Designing a minibinder against archaeal prefoldin subunit alpha

Our target was the alpha subunit of archaeal prefoldin, a chaperone that holds unfolded proteins. The site combined a helical face with neighboring strands and a loop.

Here is the target sequence: MTQDEKVDQIVYSMELIRQQLEEIEGQIQSLAVILQDLAATTDFLRNISRIEGDSLIPIGRGLYIEGEVKNKDRVVVNIGSNAYKKATIKDAISILEERKNDAAKALDSSRKSESDLQQRYAQLEDYLNRVYKK

And here is the 79-residue starting binder: MKEPTITMVSFPSPKLNGAITIAMDTETGEITVTVKRGDKKEEVEMTMEQVEEFLREYAEGAEVIIDFLRRKLEKVKAK

This is the structural model for those sequences.
């Protein structure tokens, strides 16, 4: 294999790594949003018995409605696809904490993969810099 | 021993990469702002003016939340 062929293979590998980094960054952003939403929802539920009077209740798409929570004992939880469950507050928090833990593990794994790919990209970039400067 | 009742708003903050919770004691008007990022939690007691500045920087729909909190604080002061 000639030096030019080795350089071509390295450049191609760097482009593949760049594409993988873009995909992983999208995954990291999506997981971060999920974790932020789960944390906020869980905090609300943990304190629901202490909330007096009106609350600002998110109804989706950046819309809020002022209202008093009538049923502070149970919530309806999406448990997958088209399935919903009427759960106690305690059970709903448990479900959300499990989702938080799963998303946090996936985020940690994705960040480790991102770091490994960034490091490999930097190594290949450094090699090309040395080759081209000769 | 009685847990104080609160006025509360919780929401995600992409800018802080976390969740923000604002809790106002319904008897004293004391405000605590909590920021959670992963396993880390930070709590700070703030004045209403500090909360307004914080929300304008880090919250989507800050003015809606500020207006709601101001109205609740006025109810506390009127007691």

The binder's first strand lay along the site, with Ile6 and Met8 against target Ile51. Its second and third strands faced the target helix from Gln36 to Asp43, while Phe68, in its second helix, rested on target Asp54, Ser55, Leu56 and Glu66.

A script chose the replacements, and each round was built on and compared with the best design so far, called the reference. All structures and binding outcomes were predictions, with no measurements behind them.

Round 1. A19Q+R71W underperformed the reference by a wide margin in silico. Binder Ala19, in the second strand, had fitted against target Ala39 and Ala40, and Arg71, in the second helix, had formed a salt bridge with target Glu66. No reliable pose emerged. Crowding the alanines or losing the charge pair could each have been responsible.

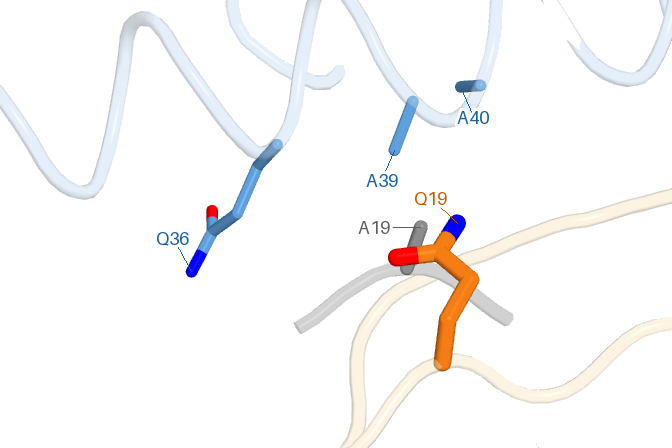
A19Q near target Gln36, Ala39 and Ala40, with the old side chain gray, the new one orange and target residues blue. The close-ups each come from a single predicted structure, whose polar contacts are dashed; the text goes by what most predictions agree on, which may be fewer bonds.

Round 2. T26A+F68L+K72R also underperformed badly in silico, leaving the binder's placement uncertain. Binder loop residue Thr26 had hydrogen-bonded to target Glu52, Phe68 had covered four target residues, and nearby Lys72 had only grazed target Asp54. Losing the aromatic ring was a plausible cause, though this round did not isolate it.

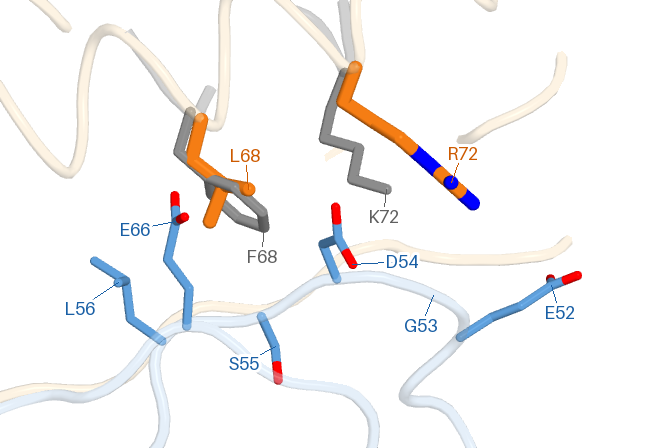
F68L and K72R beside target Asp54, Ser55, Leu56 and Glu66.

Round 3. With M8L alone, the design greatly underperformed in silico. Binder Met8 had nestled among target Asp43, Phe44, Asn47 and Ile51. Branched leucine may have fitted this version of the interface less easily than flexible methionine, but there was no dependable pose to inspect.

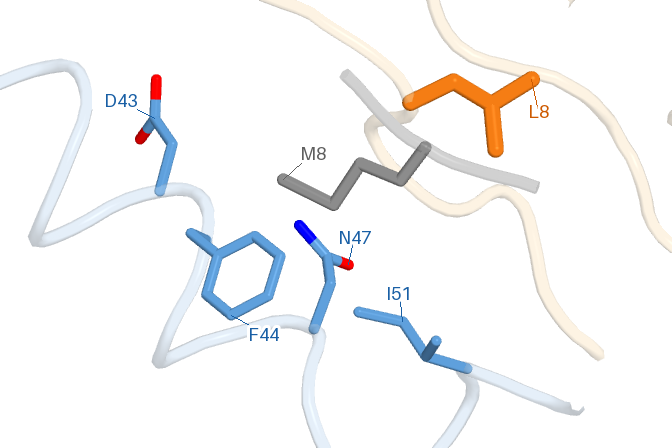
M8L among target Asp43, Phe44, Asn47 and Ile51.

Round 4. Next came I6W+G18N, which underperformed severely in silico. Binder Ile6 had lain against target Asn47, Arg50 and Ile51 while making backbone hydrogen bonds, whereas Gly18, in the second strand, had scarcely reached target Gln36. The variant could not be placed with confidence, perhaps because one or both larger side chains lacked room.

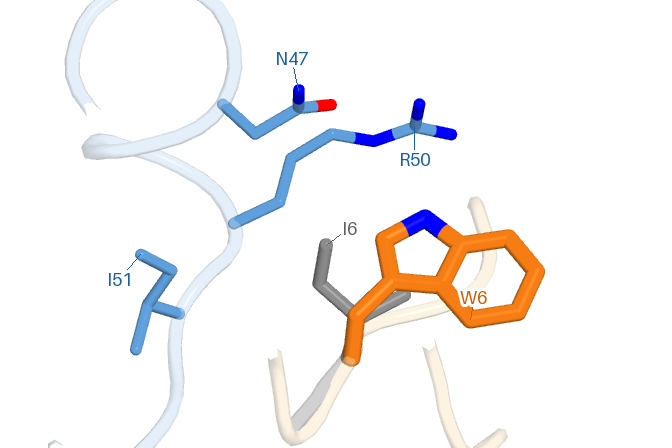
I6W beside target Asn47, Arg50 and Ile51.

Round 5. T26I+Q50E ran about level with the reference in silico and was not kept. Binder Ile26 traded threonine's hydrogen bond to target Glu52 for packing, and binder Thr5 lost its bond to that glutamate too. Position 50, in the binder's first helix, had no lasting target contact either way. Those two hydrogen bonds thus seemed dispensable.

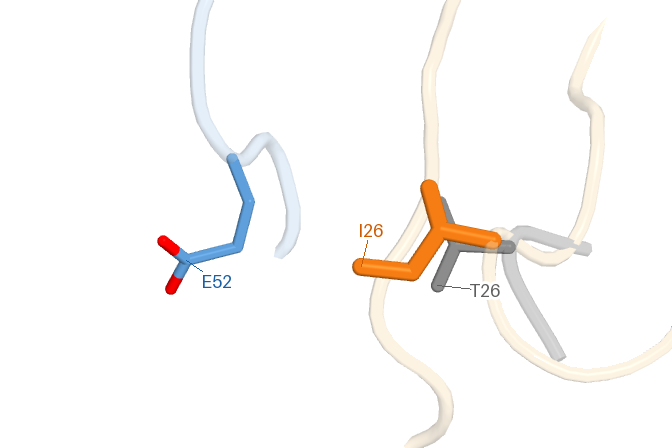
T26I next to target Glu52.

Round 6. V9E+F11A+F68Y heavily underperformed in silico and gave no trustworthy pose. In the binder's first strand, Val9 had touched target Leu56, and Phe11 had brushed target Ala40 and Tyr64. A charge beside that leucine could have been costly, as could the ring removed at position 11 or the hydroxyl added at 68.

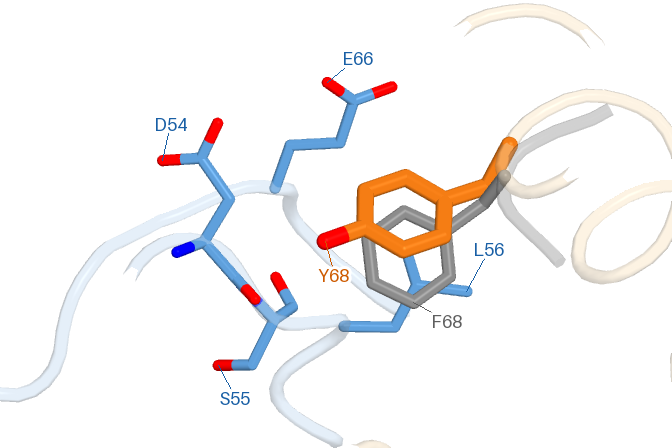
F68Y facing target Asp54, Ser55, Leu56 and Glu66.

Round 7. T5K outperformed the starting design in silico and became the reference. In the binder's opening loop, Thr5 had hydrogen-bonded to target Glu52. Lysine instead bonded to the backbone of target Ser49 and lay against Arg50 and Glu52. Its longer reach apparently outweighed a lost contact between binder Ile6 and target Asn47.

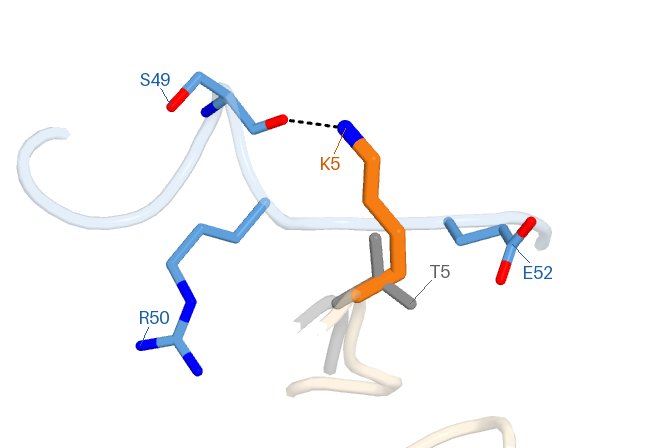
T5K with target Ser49, Arg50 and Glu52.

Round 8. P12H+G18N+K36H underperformed the new reference sharply in silico. The pose shifted, and binder His36, in the third strand, met target Gln36, Ala39 and Ala40 instead of forming lysine's salt bridge with Asp43, which passed to binder Lys41. In the first strand, His12 only skimmed target Gln36 and Asp37, where proline had packed, while binder Asn18 stayed peripheral. No single replacement could be blamed.

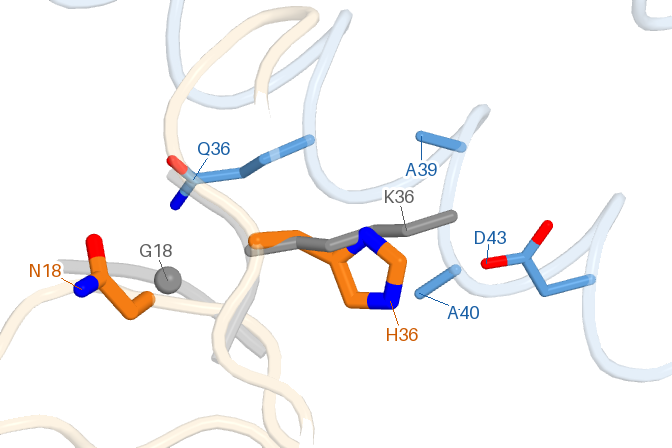
K36H and G18N near target Gln36, Ala39, Ala40 and Asp43, with the old binder overlaid on the new pose.

Round 9. T7S+K36R outperformed the reference in silico, and both replacements were carried forward. Binder Ser7, in the first strand, hydrogen-bonded to the backbone of target Asp54, which threonine had hardly reached. Its neighbor Met8 gained backbone hydrogen bonds to target Ser55 and Leu56, while binder Arg36 preserved the salt bridge with target Asp43. Closer strand pairing was a likely explanation, although neither replacement was tested alone.

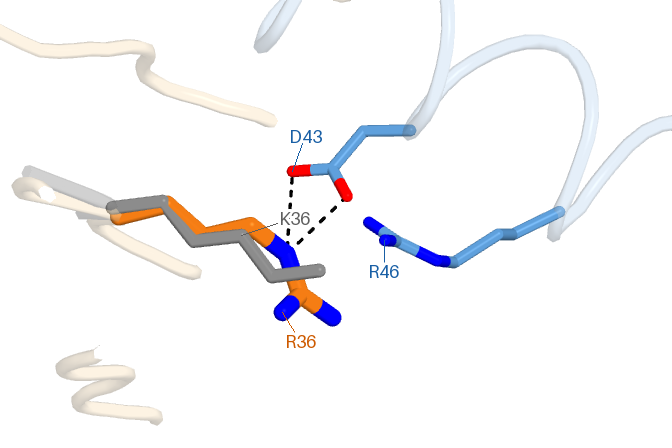
K36R beside target Asp43 and Arg46.

Round 10. The single replacement P12G underperformed in silico. Binder Pro12 had rested on target Gln36, and glycine kept only a faint contact. Binder Ser10 and Phe11 also lost their packing against target Phe44 and Tyr64, respectively, suggesting that proline helped hold this stretch in shape.

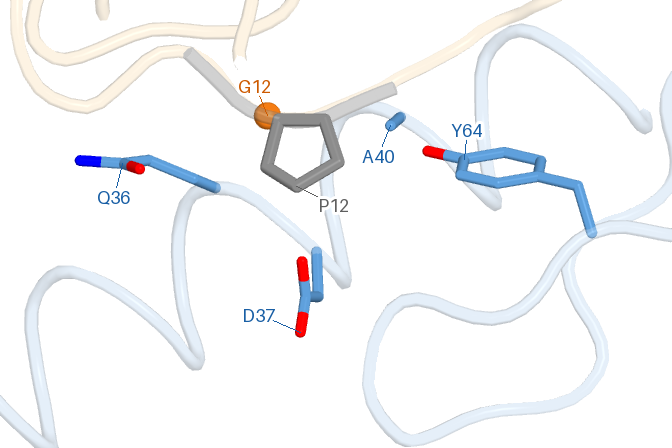
P12G near target Gln36, Asp37, Ala40 and Tyr64.

Round 11. F68M underperformed by a large margin in silico. Of the four target residues under the binder's ring, methionine retained only Leu56. Binder Lys72 also exchanged its salt bridge with target Asp54 for a hydrogen bond to that residue's backbone. A slender side chain seemed a poor substitute for a broad, flat one.

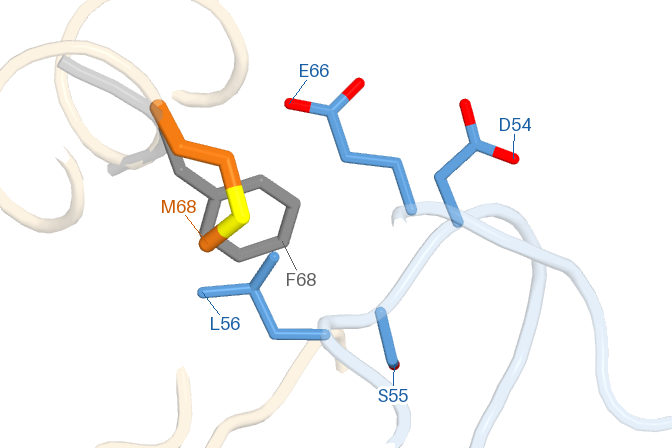
F68M with target Asp54, Ser55, Leu56 and Glu66.

Round 12. M8L+T26I+K72Q outperformed in silico, and all three entered the reference. Binder Leu8 kept methionine's contacts, Ile26 packed against target Glu52 instead of hydrogen-bonding, and Gln72 gave up the salt bridge with target Asp54. Binder Ile6 and Ser10 gained hydrogen bonds to the backbones of target Gly53 and Ala40, respectively, though some packing was lost. Recall that M8L alone had fared very poorly. Its companions or the strand pairing gained since then may have accommodated it.

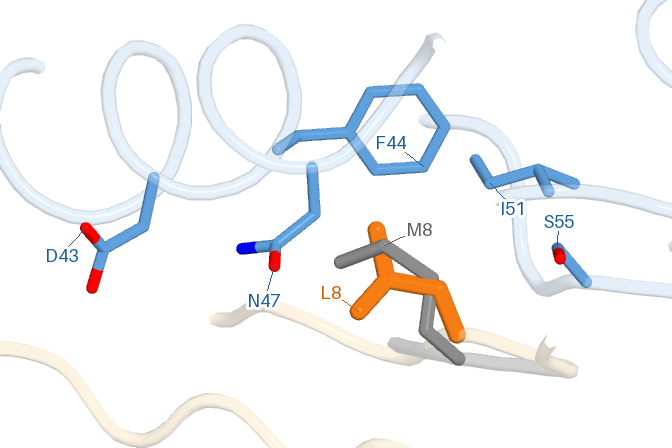
M8L amid target Asp43, Phe44, Asn47, Ile51 and Ser55.

Round 13. The pair F11H+R36H underperformed in silico. Binder His11 gained packing and a hydrogen bond with target Tyr64, but His36 offered target Asp43 a hydrogen bond in place of a salt bridge and lost contact with Arg46. Histidine is mostly uncharged at neutral pH, so the missing charge pair may have outweighed the gains.

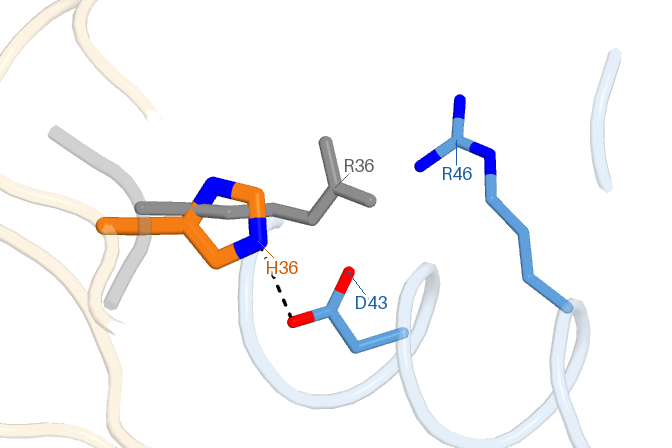
R36H beside target Asp43 and Arg46.

Round 14. F68W roughly matched the reference in silico, so phenylalanine stayed. Binder Trp68 still covered target Ser55, Leu56 and Glu66, though no longer Asp54. Set beside the methionine result, this suggested that a broad aromatic face suited the patch.

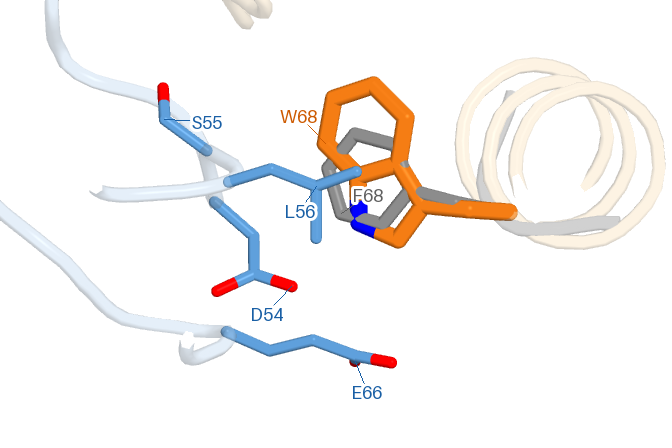
F68W facing target Asp54, Ser55, Leu56 and Glu66.

Round 15. A23P+K79R made little difference in silico and was set aside. Neither binder position, 23 in the second strand or 79 at the chain's end, engaged the target steadily before or after. Binder Ile26 and Arg36 lost packing against target Glu52 and Arg46, respectively, at no evident cost.

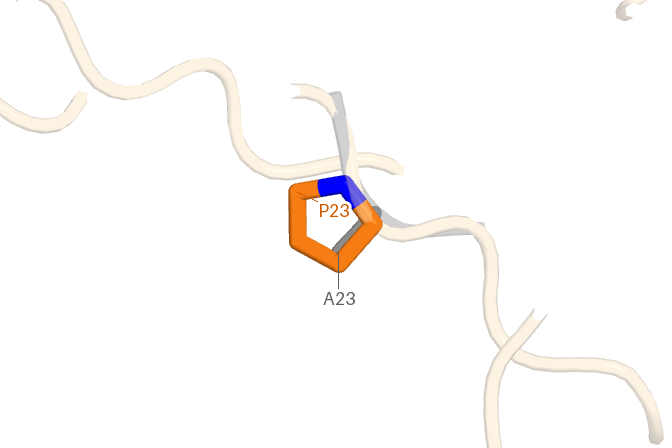
A23P, with no target residue near enough to be drawn.

Round 16. With E3R+P4E+K5R, the result in silico was a near tie, and the reference stood. In the binder's opening loop, the salt bridge to target Arg50 moved from Glu3 to Glu4, replacing proline's backbone hydrogen bond. Binder Arg3 made no stable contact, and Arg5 lay against target Glu52 as lysine had. Relocating the acid probably compensated for removing it.

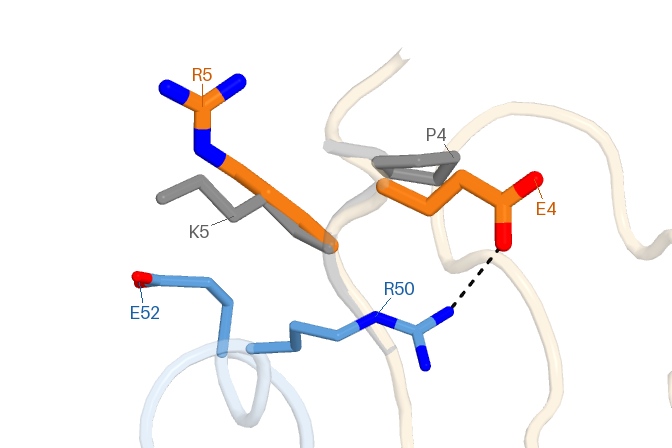
K5R and P4E near target Arg50 and Glu52.

Round 17. P12L+T34H drastically underperformed in silico, yielding no convincing pose. Binder Pro12 had sat against target Gln36, while Thr34, in the third strand, had made only glancing contact with target Asp43. Losing proline's backbone constraint was one candidate cause, and the bulkier histidine was another.

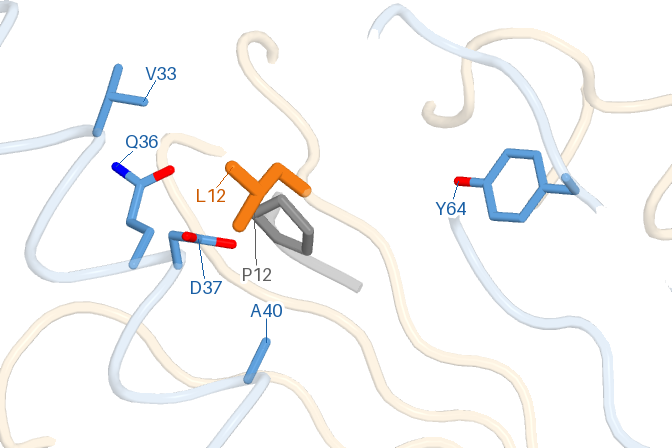
P12L near target Val33, Gln36, Asp37, Ala40 and Tyr64.

Round 18. P12M on its own underperformed steeply in silico. Binder Met12 touched more of the target than proline had, adding Val33 and Asp37 to Gln36. However, binder Ser10 lost its hydrogen bond to target Ala40, and binder Ile26 and Arg36 lost some packing. Proline's shape appeared to matter more than extra contact.

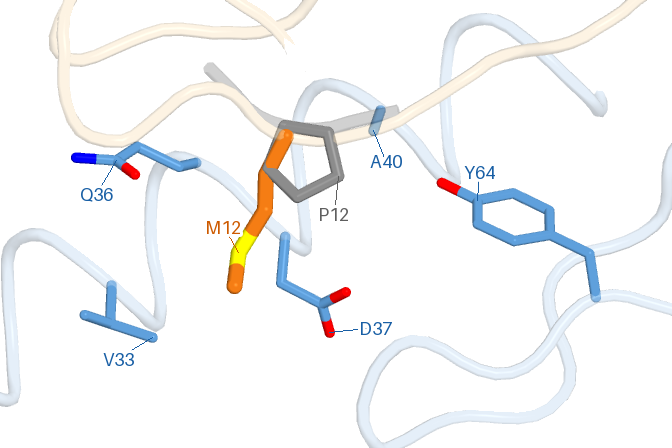
P12M among target Val33, Gln36, Asp37, Ala40 and Tyr64.

The best design was therefore the reference from round 12, carrying T5K+T7S+M8L+T26I+K36R+K72Q. It far outperformed the start in silico, and its interface was predicted with confidence.

Here is its sequence: MKEPKISLVSFPSPKLNGAITIAMDIETGEITVTVRRGDKKEEVEMTMEQVEEFLREYAEGAEVIIDFLRRQLEKVKAK

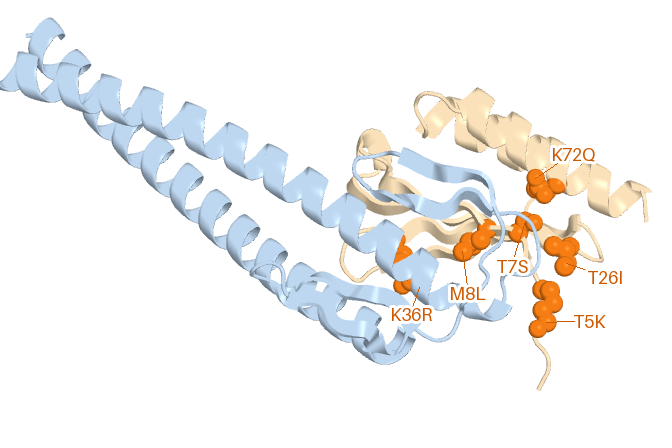
The final complex, with the target pale blue, the binder pale orange and side chains that differ from the start as orange spheres.

So what did this target want? The predictions favored a binder strand whose backbone, at positions 6 and 8, paired with the target between Arg50 and Leu56. Hydrophobic Ile6, Leu8 and Val9 together covered target Phe44, Ile51 and Leu56, although leucine at 8 succeeded only alongside other changes. Around them, the favored binder had a long lysine at 5 and small serines at 7 and 10 that bonded to the target backbone.

Farther out, the predictions favored proline at binder position 12, a positive side chain at 36 for target Asp43, and phenylalanine or tryptophan at 68. The best design also retained small Ala19 against the target helix and Arg71 opposite target Glu66, though these were only tested together. The clearest things to avoid were replacing Pro12 and putting a nonaromatic side chain at 68. On the weaker evidence of combined replacements, the predictions also discouraged histidine at 36, extra bulk at 6 and a negative charge at 9.